Reading an antibody interface with tautomerase PptA

The target, tautomerase PptA from Gammaproteobacteria: MPHVKIQHFPQVLSQSAKNTLAEEITRVITQALQCDAGVVSIAIEQVSADDWQTQVYRPEIENKKDSLIKVPNY

The starting antibody Fv, with heavy and light chains each numbered sequentially: VH: EVKLLESGGGLVQPGGSQKLSCAASGFTFSNAFMSWVRQAPGKGLEWIGEIYLSGVKVNYTPSLKDKFIISRDNAKNTLYLQMSKVRSEDTALYYCARLLVQNSFYWGQGTTLTVSS VL: DIVMTQAAFSNPVTLGTSASISCRSSKSLDDSLLLTNLYWYLQKPGQSPQLLIYQVSKRYSGVPDRFSSSGSGTDFTLRISRVEAEDVGVYYCAQRNLYSSTFGGGTKLEIK

Structure prediction before any mutation:
């Protein structure tokens, strides 16, 4: 039951671009975690630059550094 | 119960075209990566390619990409293999395969294509 | 692409004794983190291939524990203890990466 949450600055993505992103992530997740594609969920949400520090950086990056498998350069 | 039933094989002349089908049931077809694998008589298994969930992307064995087209129709739960300019070395048993949670294959029964003049 | 190499025949074995089947890859399969790299399939006469081993050494559900597999890098071995008549067939090693799957040429198990 893997769940992936993608948070990013506001940007318009076509439904086709979202579908392509979802399929590529699903392929990597199913291969890495050896799970059925049907149990993978992927959410995408926009977070303003003004909210990034409080909604993303502190709770998901700074406070969870030990669980990051890739760190940002900031 | 998972079932994969290949069809569309038979006798084809060299230089001809053929389209194989694989009817799938017993699982959510649109949530499965699907492959075609072939086996020439007395020979080993050869992976042809794998199609992504929506059918937009296919990865092929490089030497085969110009002669095979893999497609799917998720509304009909069907996987397809289109072959063009077939030659005698394309004579084989063609398997439909579903990617399992172990990243291994579940295999159909296969359909035989014979290329002979 | 990664080439998987197997001998076409095993060393002949007597029923009830052990057999081993070797597989070599053209590139190291030491992706030890999140990706599964090596499988063994058995194709019995007249049948579709069936999964025996995944992730180098894990037996698929229902596979007897007399089947075992080990290896790393480029060299892998399937071992069958107490070979039975039903074990006759062709054993394929296979690898899978993000882009493709490739199979060895298959090794036919021979019984004396």
């Amino acid at each position: 039951m893997p769940h992936v949450k993608i948070q990013h600055f506001p940007q318009v993505l076509s439904q086709s671009a979202k579908n392509t992103l979802a399929e590529e992530i699903t392929r990597v997740i199913t291969q890495a975690l050896q799970c059925d594609a049907g149990v993978v969920s992927i959410a995408i949400e926009q977070v303003s630059a003004d909210d990034w520090q409080t909604q993303v950086y502190r709770p998901e990056i700074e406070n969870k550094k030990d669980s990051l498998i890739k760190v940002p350069n900031y | 119960e998972v079932k994969l039933l290949e069809s569309g094989g038979g006798l084809v002349q060299p230089g001809g075209s053929q389209k194989l089908s694989c009817a799938a049931s017993g699982f959510t077809f649109s949530n499965a990566f699907m492959s075609w694998v072939r086996q020439a008589p007395g020979k080993g298994l050869e992976w042809i390619g794998e199609i992504y969930l929506s059918g937009v992307k296919v990865n092929y064995t490089p030497s085969l990409k110009d002669k095979f087209i893999i497609s799917r129709d998720n509304a009909k739960n069907t996987l397809y293999l289109q072959m063009s300019k077939v030659r005698s070395e394309d004579t084989a048993l063609y398997y439909c395969a579903r990617l399992l949670v172990q990243n291994s294959f579940y295999w159909g029964q296969g359909t035989t294509l014979t290329v002979s003049s | 692409d990664i080439v998987m190499t197997q001998a076409a025949f095993s060393n002949p074995v007597t029923l009830g004794t052990s057999a081993s089947i070797s597989c070599r890859s053209s590139k190291s399969l030491d992706d030890s983190l999140l990706l599964t790299n090596l499988y063994w399939y058995l194709q019995k006469p007249g049948q579709s291939p069936q999964l025996l081993i995944y992730q180098v050494s894990k037996r698929y559900s229902g596979v007897p524990d007399r089947f075992s597999s080990s290896g790393s890098g480029t060299d892998f071995t399937l071992r069958i203890s107490r070979v039975e008549a039903e074990d006759v067939g062709v054993y394929y090693c296979a690898q899978r990466n993000l882009y493709s799957s490739t199979f060895g040429g298959g090794t036919k198990l021979e019984i004396k």

The site spans the target's helical residues E23, E24, T26, R27, V28, Q31 and A32, loop residues Q34, C35 and D36, and helical A37 and G38. The starting design, our first running best, has no reliable pose. All structures and outcomes here are a model's predictions, unverified by experiment.

Q: Is heavy Y to L at position 52 a predicted gain, loss or wash?

A: A wash. This CDR-H2 mutation trades an aromatic ring for a branched hydrocarbon, but neither version settles on the target. The starting design stays.

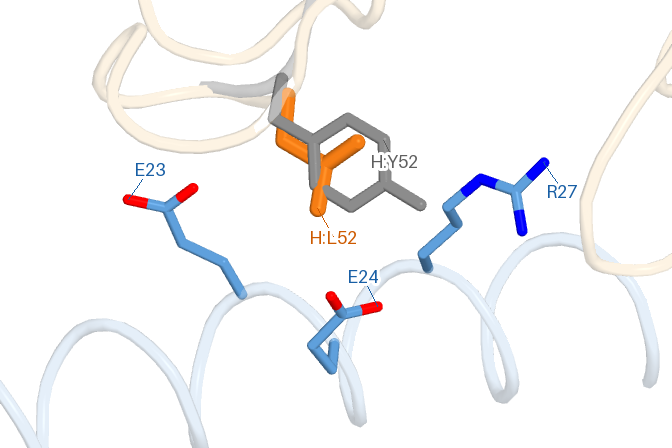
Heavy Y to L at position 52 near target E23, E24 and R27, with the old side chain gray, the new one orange and target residues blue. Only one of the repeated predictions is pictured each time, with dashes for its possible hydrogen bonds; the description keeps to bonds found in a majority of the models.

Q: True or false: light N to T at position 97 weakens predicted binding.

A: False; it barely shifts. One small polar residue replaces another in CDR-L3, and the pose remains uncertain. The mutation is not kept.

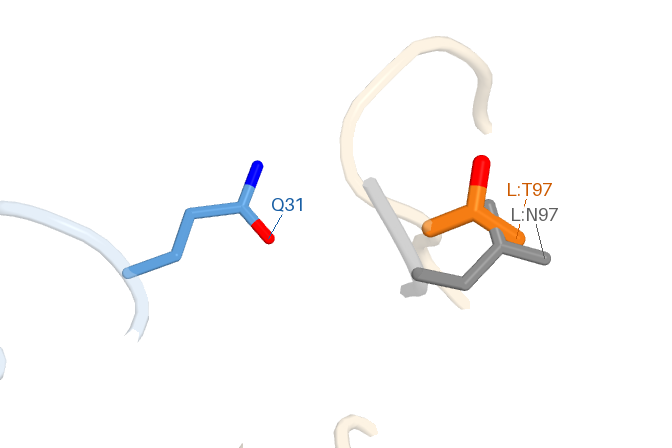
Light N to T at position 97, with target Q31.

Q: Is predicted binding enhanced by heavy F to D at position 33 together with heavy Y to K at position 52?

A: No, diminished. Charges replace rings in CDR-H1 and CDR-H2. Without a dependable pose before or after, contacts cannot explain the decline, and neither mutation can be singled out. Both are dropped.

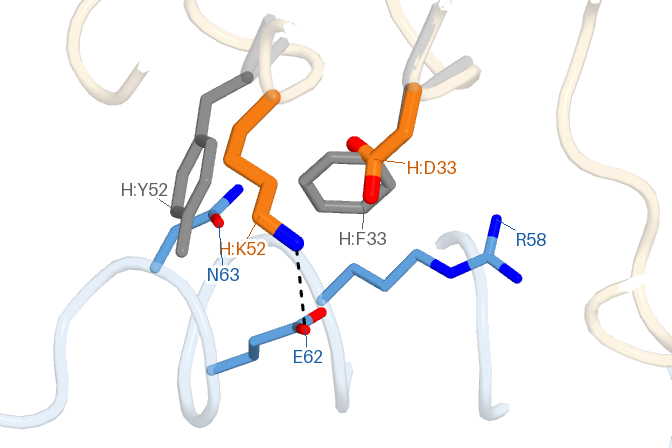
Heavy F to D at position 33 and Y to K at position 52, with the old binder overlaid on the new pose near target R58, E62 and N63.

Q: Gain, loss or wash in the model: heavy Y to F at position 52 plus light N to F at position 37?

A: A large gain, and a defined pose emerges. Heavy F52 rests against target E23 and R27, while light F37, in CDR-L1, lies against target Q31 and Q34. The rings plausibly cover the hydrocarbon stems of these long polar side chains. The credit belongs to the pair, which becomes the running best.

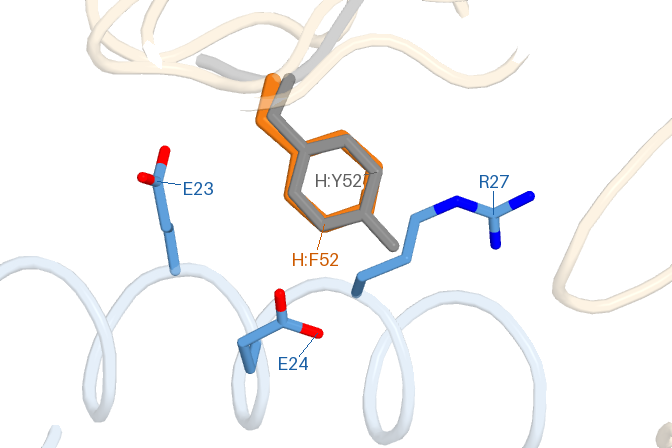
Heavy Y to F at position 52, with target E23, E24 and R27.

Q: True or false: heavy F to N at position 33 makes a weaker predicted binder.

A: True, much weaker. Heavy F33 sits against target T26, R27 and A37, and with asparagine the model can no longer place the antibody reliably. A small amide probably cannot replace that broad surface, so the candidate is set aside.

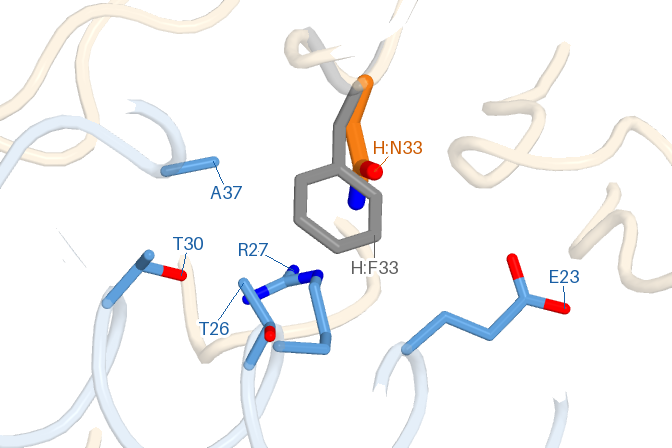
Heavy F to N at position 33, overlaid on the earlier pose near target E23, T26, R27, T30 and A37.

Q: Do light F to H at position 37 and light L to F at position 98 together enhance predicted binding?

A: No, they greatly diminish it. In the running best, light F37 meets target Q31 and Q34, and light L98, in CDR-L3, meets target V28 and Q31. The candidate has no clear pose. Histidine's polarity, phenylalanine's bulk or both could be responsible, and neither is kept.

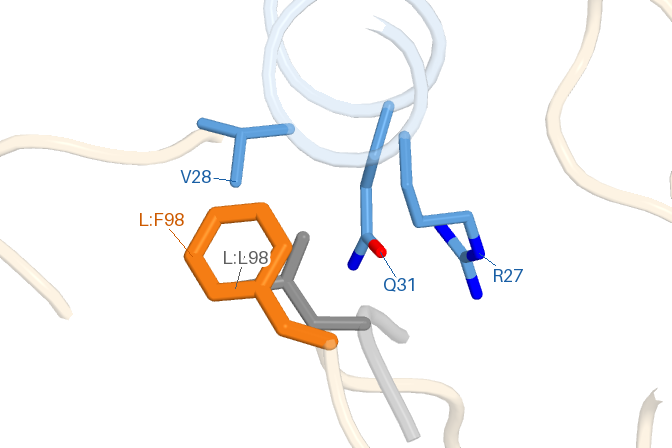
Light L to F at position 98, with target R27, V28 and Q31.

Q: A quick check on heavy F to Q at position 52: predicted gain, loss or wash?

A: A large loss. The ring lying on target E23 and R27 is gone, and the pose becomes uncertain. Glutamine could in principle hydrogen-bond to either, yet this spot seems to need a flat nonpolar face. Heavy F52 stays.

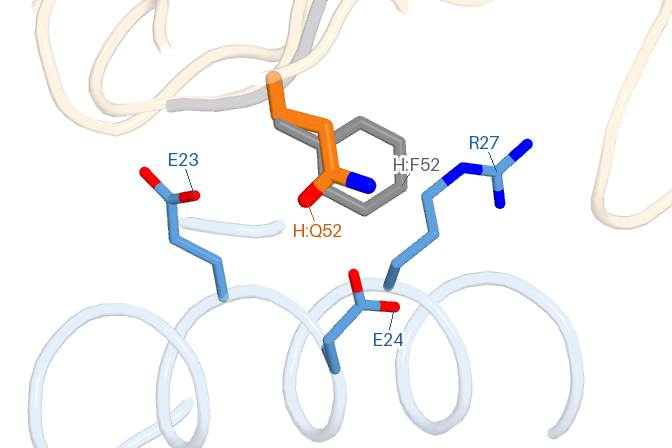
Heavy F to Q at position 52, with target E23, E24 and R27.

Q: True or false: light F to E at position 37 lowers predicted affinity.

A: True. Where the ring covers target Q31 and Q34, glutamate only grazes Q31. Light L35 also loses its packing and backbone hydrogen bond with Q31, and heavy F33 leaves target A37. New contacts, including heavy V101 with target C35 and light L34 with target A32, apparently fail to compensate. The running best stands.

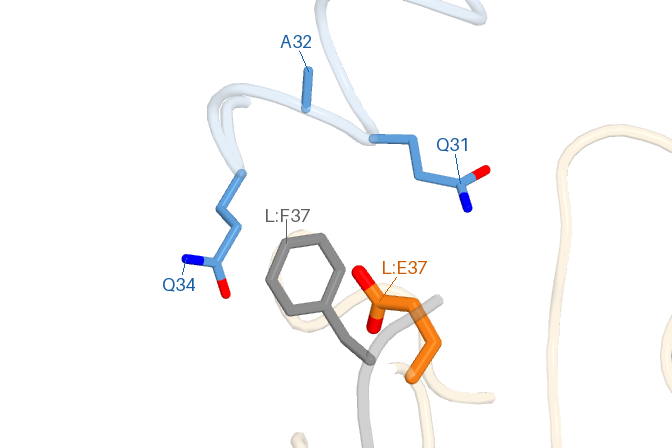
Light F to E at position 37, with target Q31, A32 and Q34.

Q: Is predicted binding enhanced by heavy L to A at position 53?

A: No, sharply diminished. This CDR-H2 residue keeps its backbone hydrogen bond to target E23, but alanine loses leucine's packing there. Heavy N31 also comes off target G38, and heavy F33 off target T26. Leucine's bulk likely helps seat the neighboring loops, and it is retained.

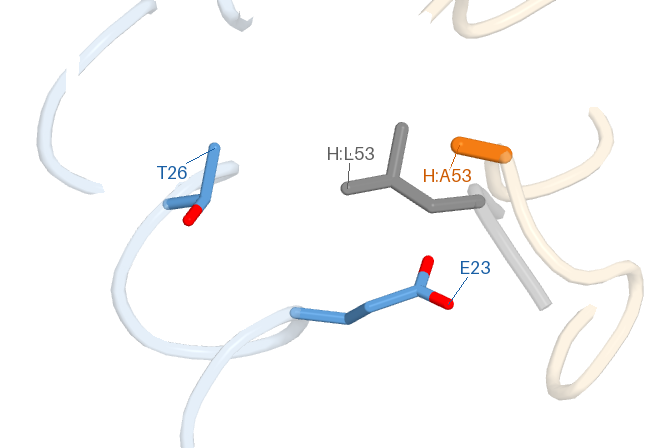
Heavy L to A at position 53, with target E23 and T26.

Q: Does the model call heavy R to K at position 98 a gain, loss or wash?

A: A wash. Both positive side chains form a salt bridge from CDR-H3 to target D36, which probably explains the similar result. The running best is unchanged.

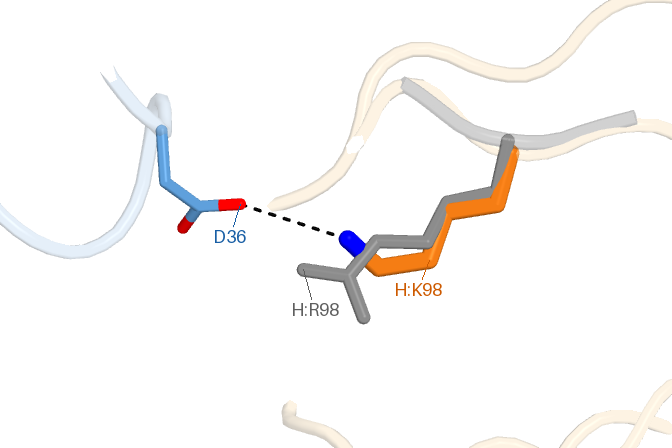
Heavy R to K at position 98, with target D36.

Q: True or false: light L to R at position 98 is expected to weaken binding.

A: True. Leucine nestles against target V28 and Q31, whereas arginine only brushes them and R27. Light L35 also stops packing on Q31. A positive charge seems ill suited to a spot beside nonpolar V28 and positive R27, and the mutation is dropped.

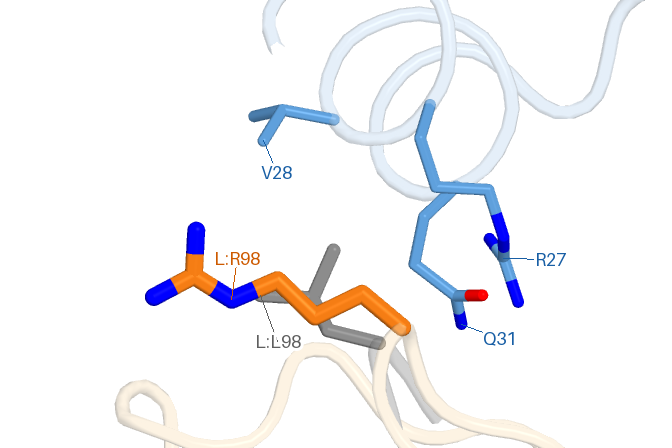
Light L to R at position 98, with target R27, V28 and Q31.

Q: Does heavy F to Y at position 33 enhance predicted binding?

A: Yes, it does. Tyrosine preserves the packing on target T26, R27 and A37 and adds hydrogen bonds to the backbone of target E23 and R27, although heavy E50 no longer packs on R27. The hydroxyl likely supplies a polar anchor without sacrificing the ring. This candidate becomes the running best.

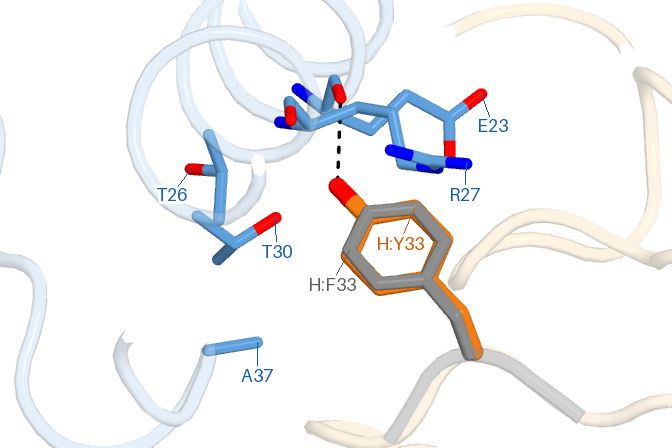
Heavy F to Y at position 33, with target E23, T26, R27, T30 and A37.

Q: Light F to M at position 37: predicted gain, loss or wash?

A: A large loss. Methionine still lies against target Q31 but misses Q34. Light L35 shifts from Q31 to Q34, giving up its backbone hydrogen bond, and heavy N103 trades its hydrogen bond to Q31 for one to the target T30 backbone. Hydrophobicity alone seems insufficient without the ring's shape, so light F37 stays.

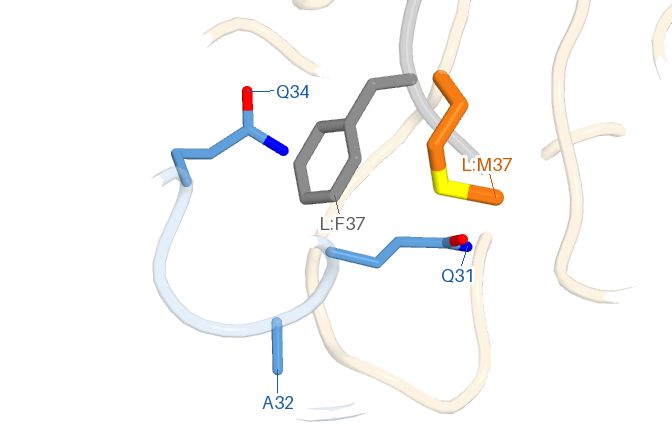
Light F to M at position 37, with target Q31, A32 and Q34.

Q: True or false: heavy N to K at position 31 gives weaker computed binding.

A: True. In CDR-H1, asparagine only skims target A37 and G38, and lysine skims just A37. Farther away, light N97 loses its backbone hydrogen bond with target R27. The pose may shift, but the faint local contacts explain little. The mutation is not kept.

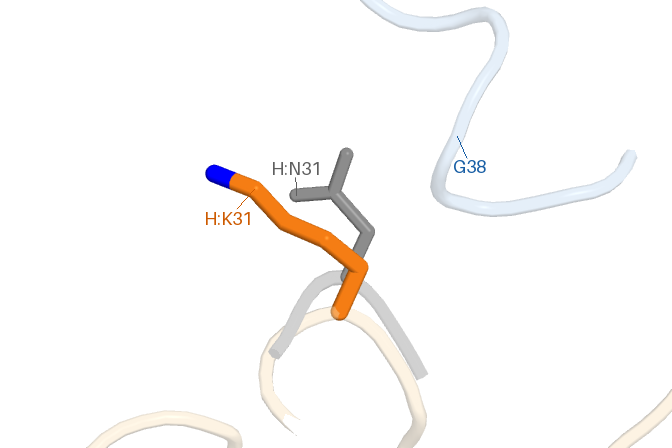
Heavy N to K at position 31, with target G38.

Q: Is predicted binding enhanced by heavy R to L at position 98?

A: Yes, enhanced. The salt bridge to target D36 disappears, and leucine makes no lasting target contact. Heavy V101 gains packing on target Q34, while heavy N103 lets go of target Q31. CDR-H3 may sit better without a long charged residue here, though the contacts do not settle the cause. This is the new running best.

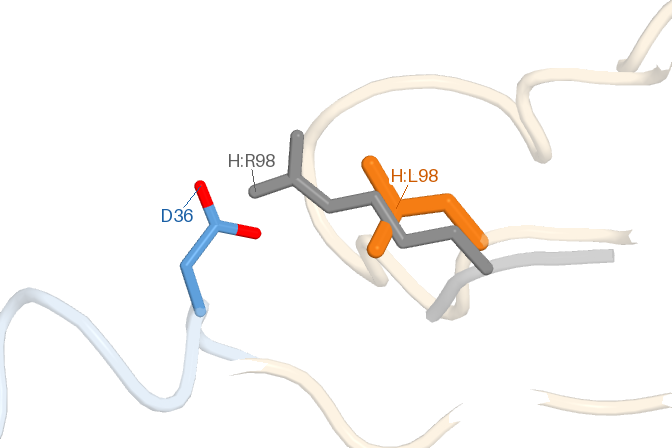
Heavy R to L at position 98, with target D36.

Q: Predicted gain, loss or wash: heavy N to F at position 31 with light N to L at position 97?

A: A large loss. Heavy F31 barely reaches target A37 and G38, much like asparagine. Light L97 lacks the backbone hydrogen bond of N97 to target R27 and only grazes R27 and Q31, while light L35 comes off target A32. The lost bond may matter, but the mutations' effects cannot be separated. Both are dropped.

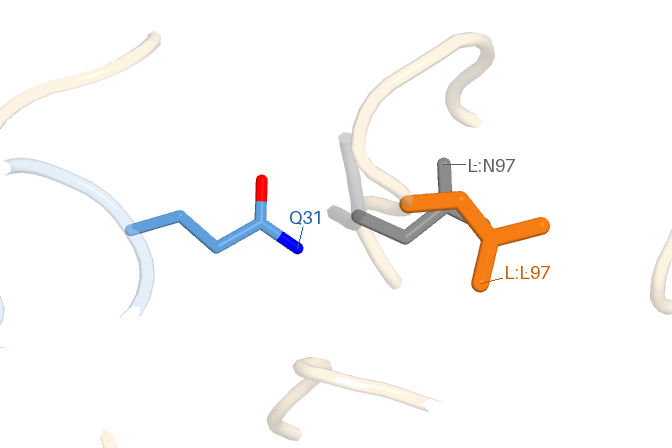
Light N to L at position 97, with target Q31.

Q: True or false: light L to I at position 98 reduces predicted affinity.

A: False; it hardly changes. Isoleucine keeps the packing on target Q31 but not on V28, suggesting that a similarly sized hydrocarbon is enough here. The running best keeps leucine.

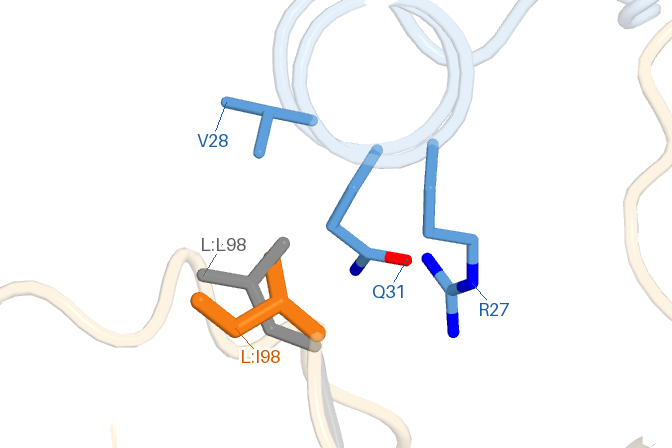
Light L to I at position 98, with target R27, V28 and Q31.

The overall best carries heavy F to Y at position 33, Y to F at position 52 and R to L at position 98, plus light N to F at position 37. Its predicted binding is far better than the start's, with moderate confidence in the interface.

Its sequence: VH: EVKLLESGGGLVQPGGSQKLSCAASGFTFSNAYMSWVRQAPGKGLEWIGEIFLSGVKVNYTPSLKDKFIISRDNAKNTLYLQMSKVRSEDTALYYCALLLVQNSFYWGQGTTLTVSS VL: DIVMTQAAFSNPVTLGTSASISCRSSKSLDDSLLLTFLYWYLQKPGQSPQLLIYQVSKRYSGVPDRFSSSGSGTDFTLRISRVEAEDVGVYYCAQRNLYSSTFGGGTKLEIK

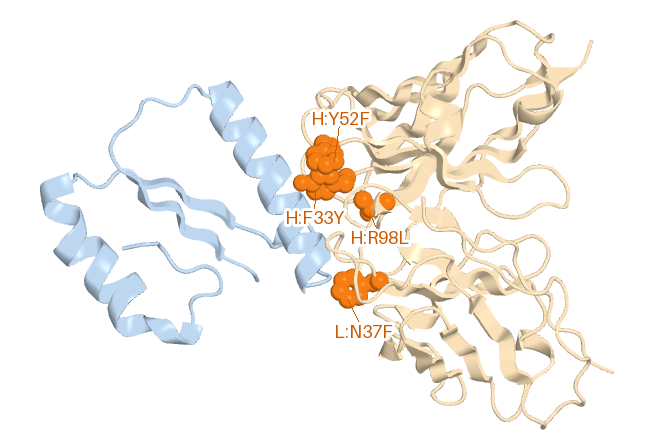
The final complex, with the target pale blue, the binder pale orange and side chains that differ from the start as orange spheres.

The predictions favor rings laid across this target's long polar side chains: heavy F52 on target E23 and R27, light F37 on target Q31 and Q34, and heavy Y33 on target T26, R27 and A37, with a hydroxyl to reach the backbone. They also favor leucine at heavy 53 against target E23, leucine or isoleucine at light 98 against target Q31, and leucine over a positive residue at heavy 98, even at the cost of a salt bridge.

Around these, heavy E50 and K57 pair with target R27 and E24, heavy S54 hydrogen-bonds to target E23, and light L35 and N97 make backbone hydrogen bonds with target Q31 and R27, respectively, though none is tested alone in this pose. The predictions argue against replacing the rings with polar or flexible side chains, shrinking heavy L53, or placing a positive charge at light 98 or heavy 31.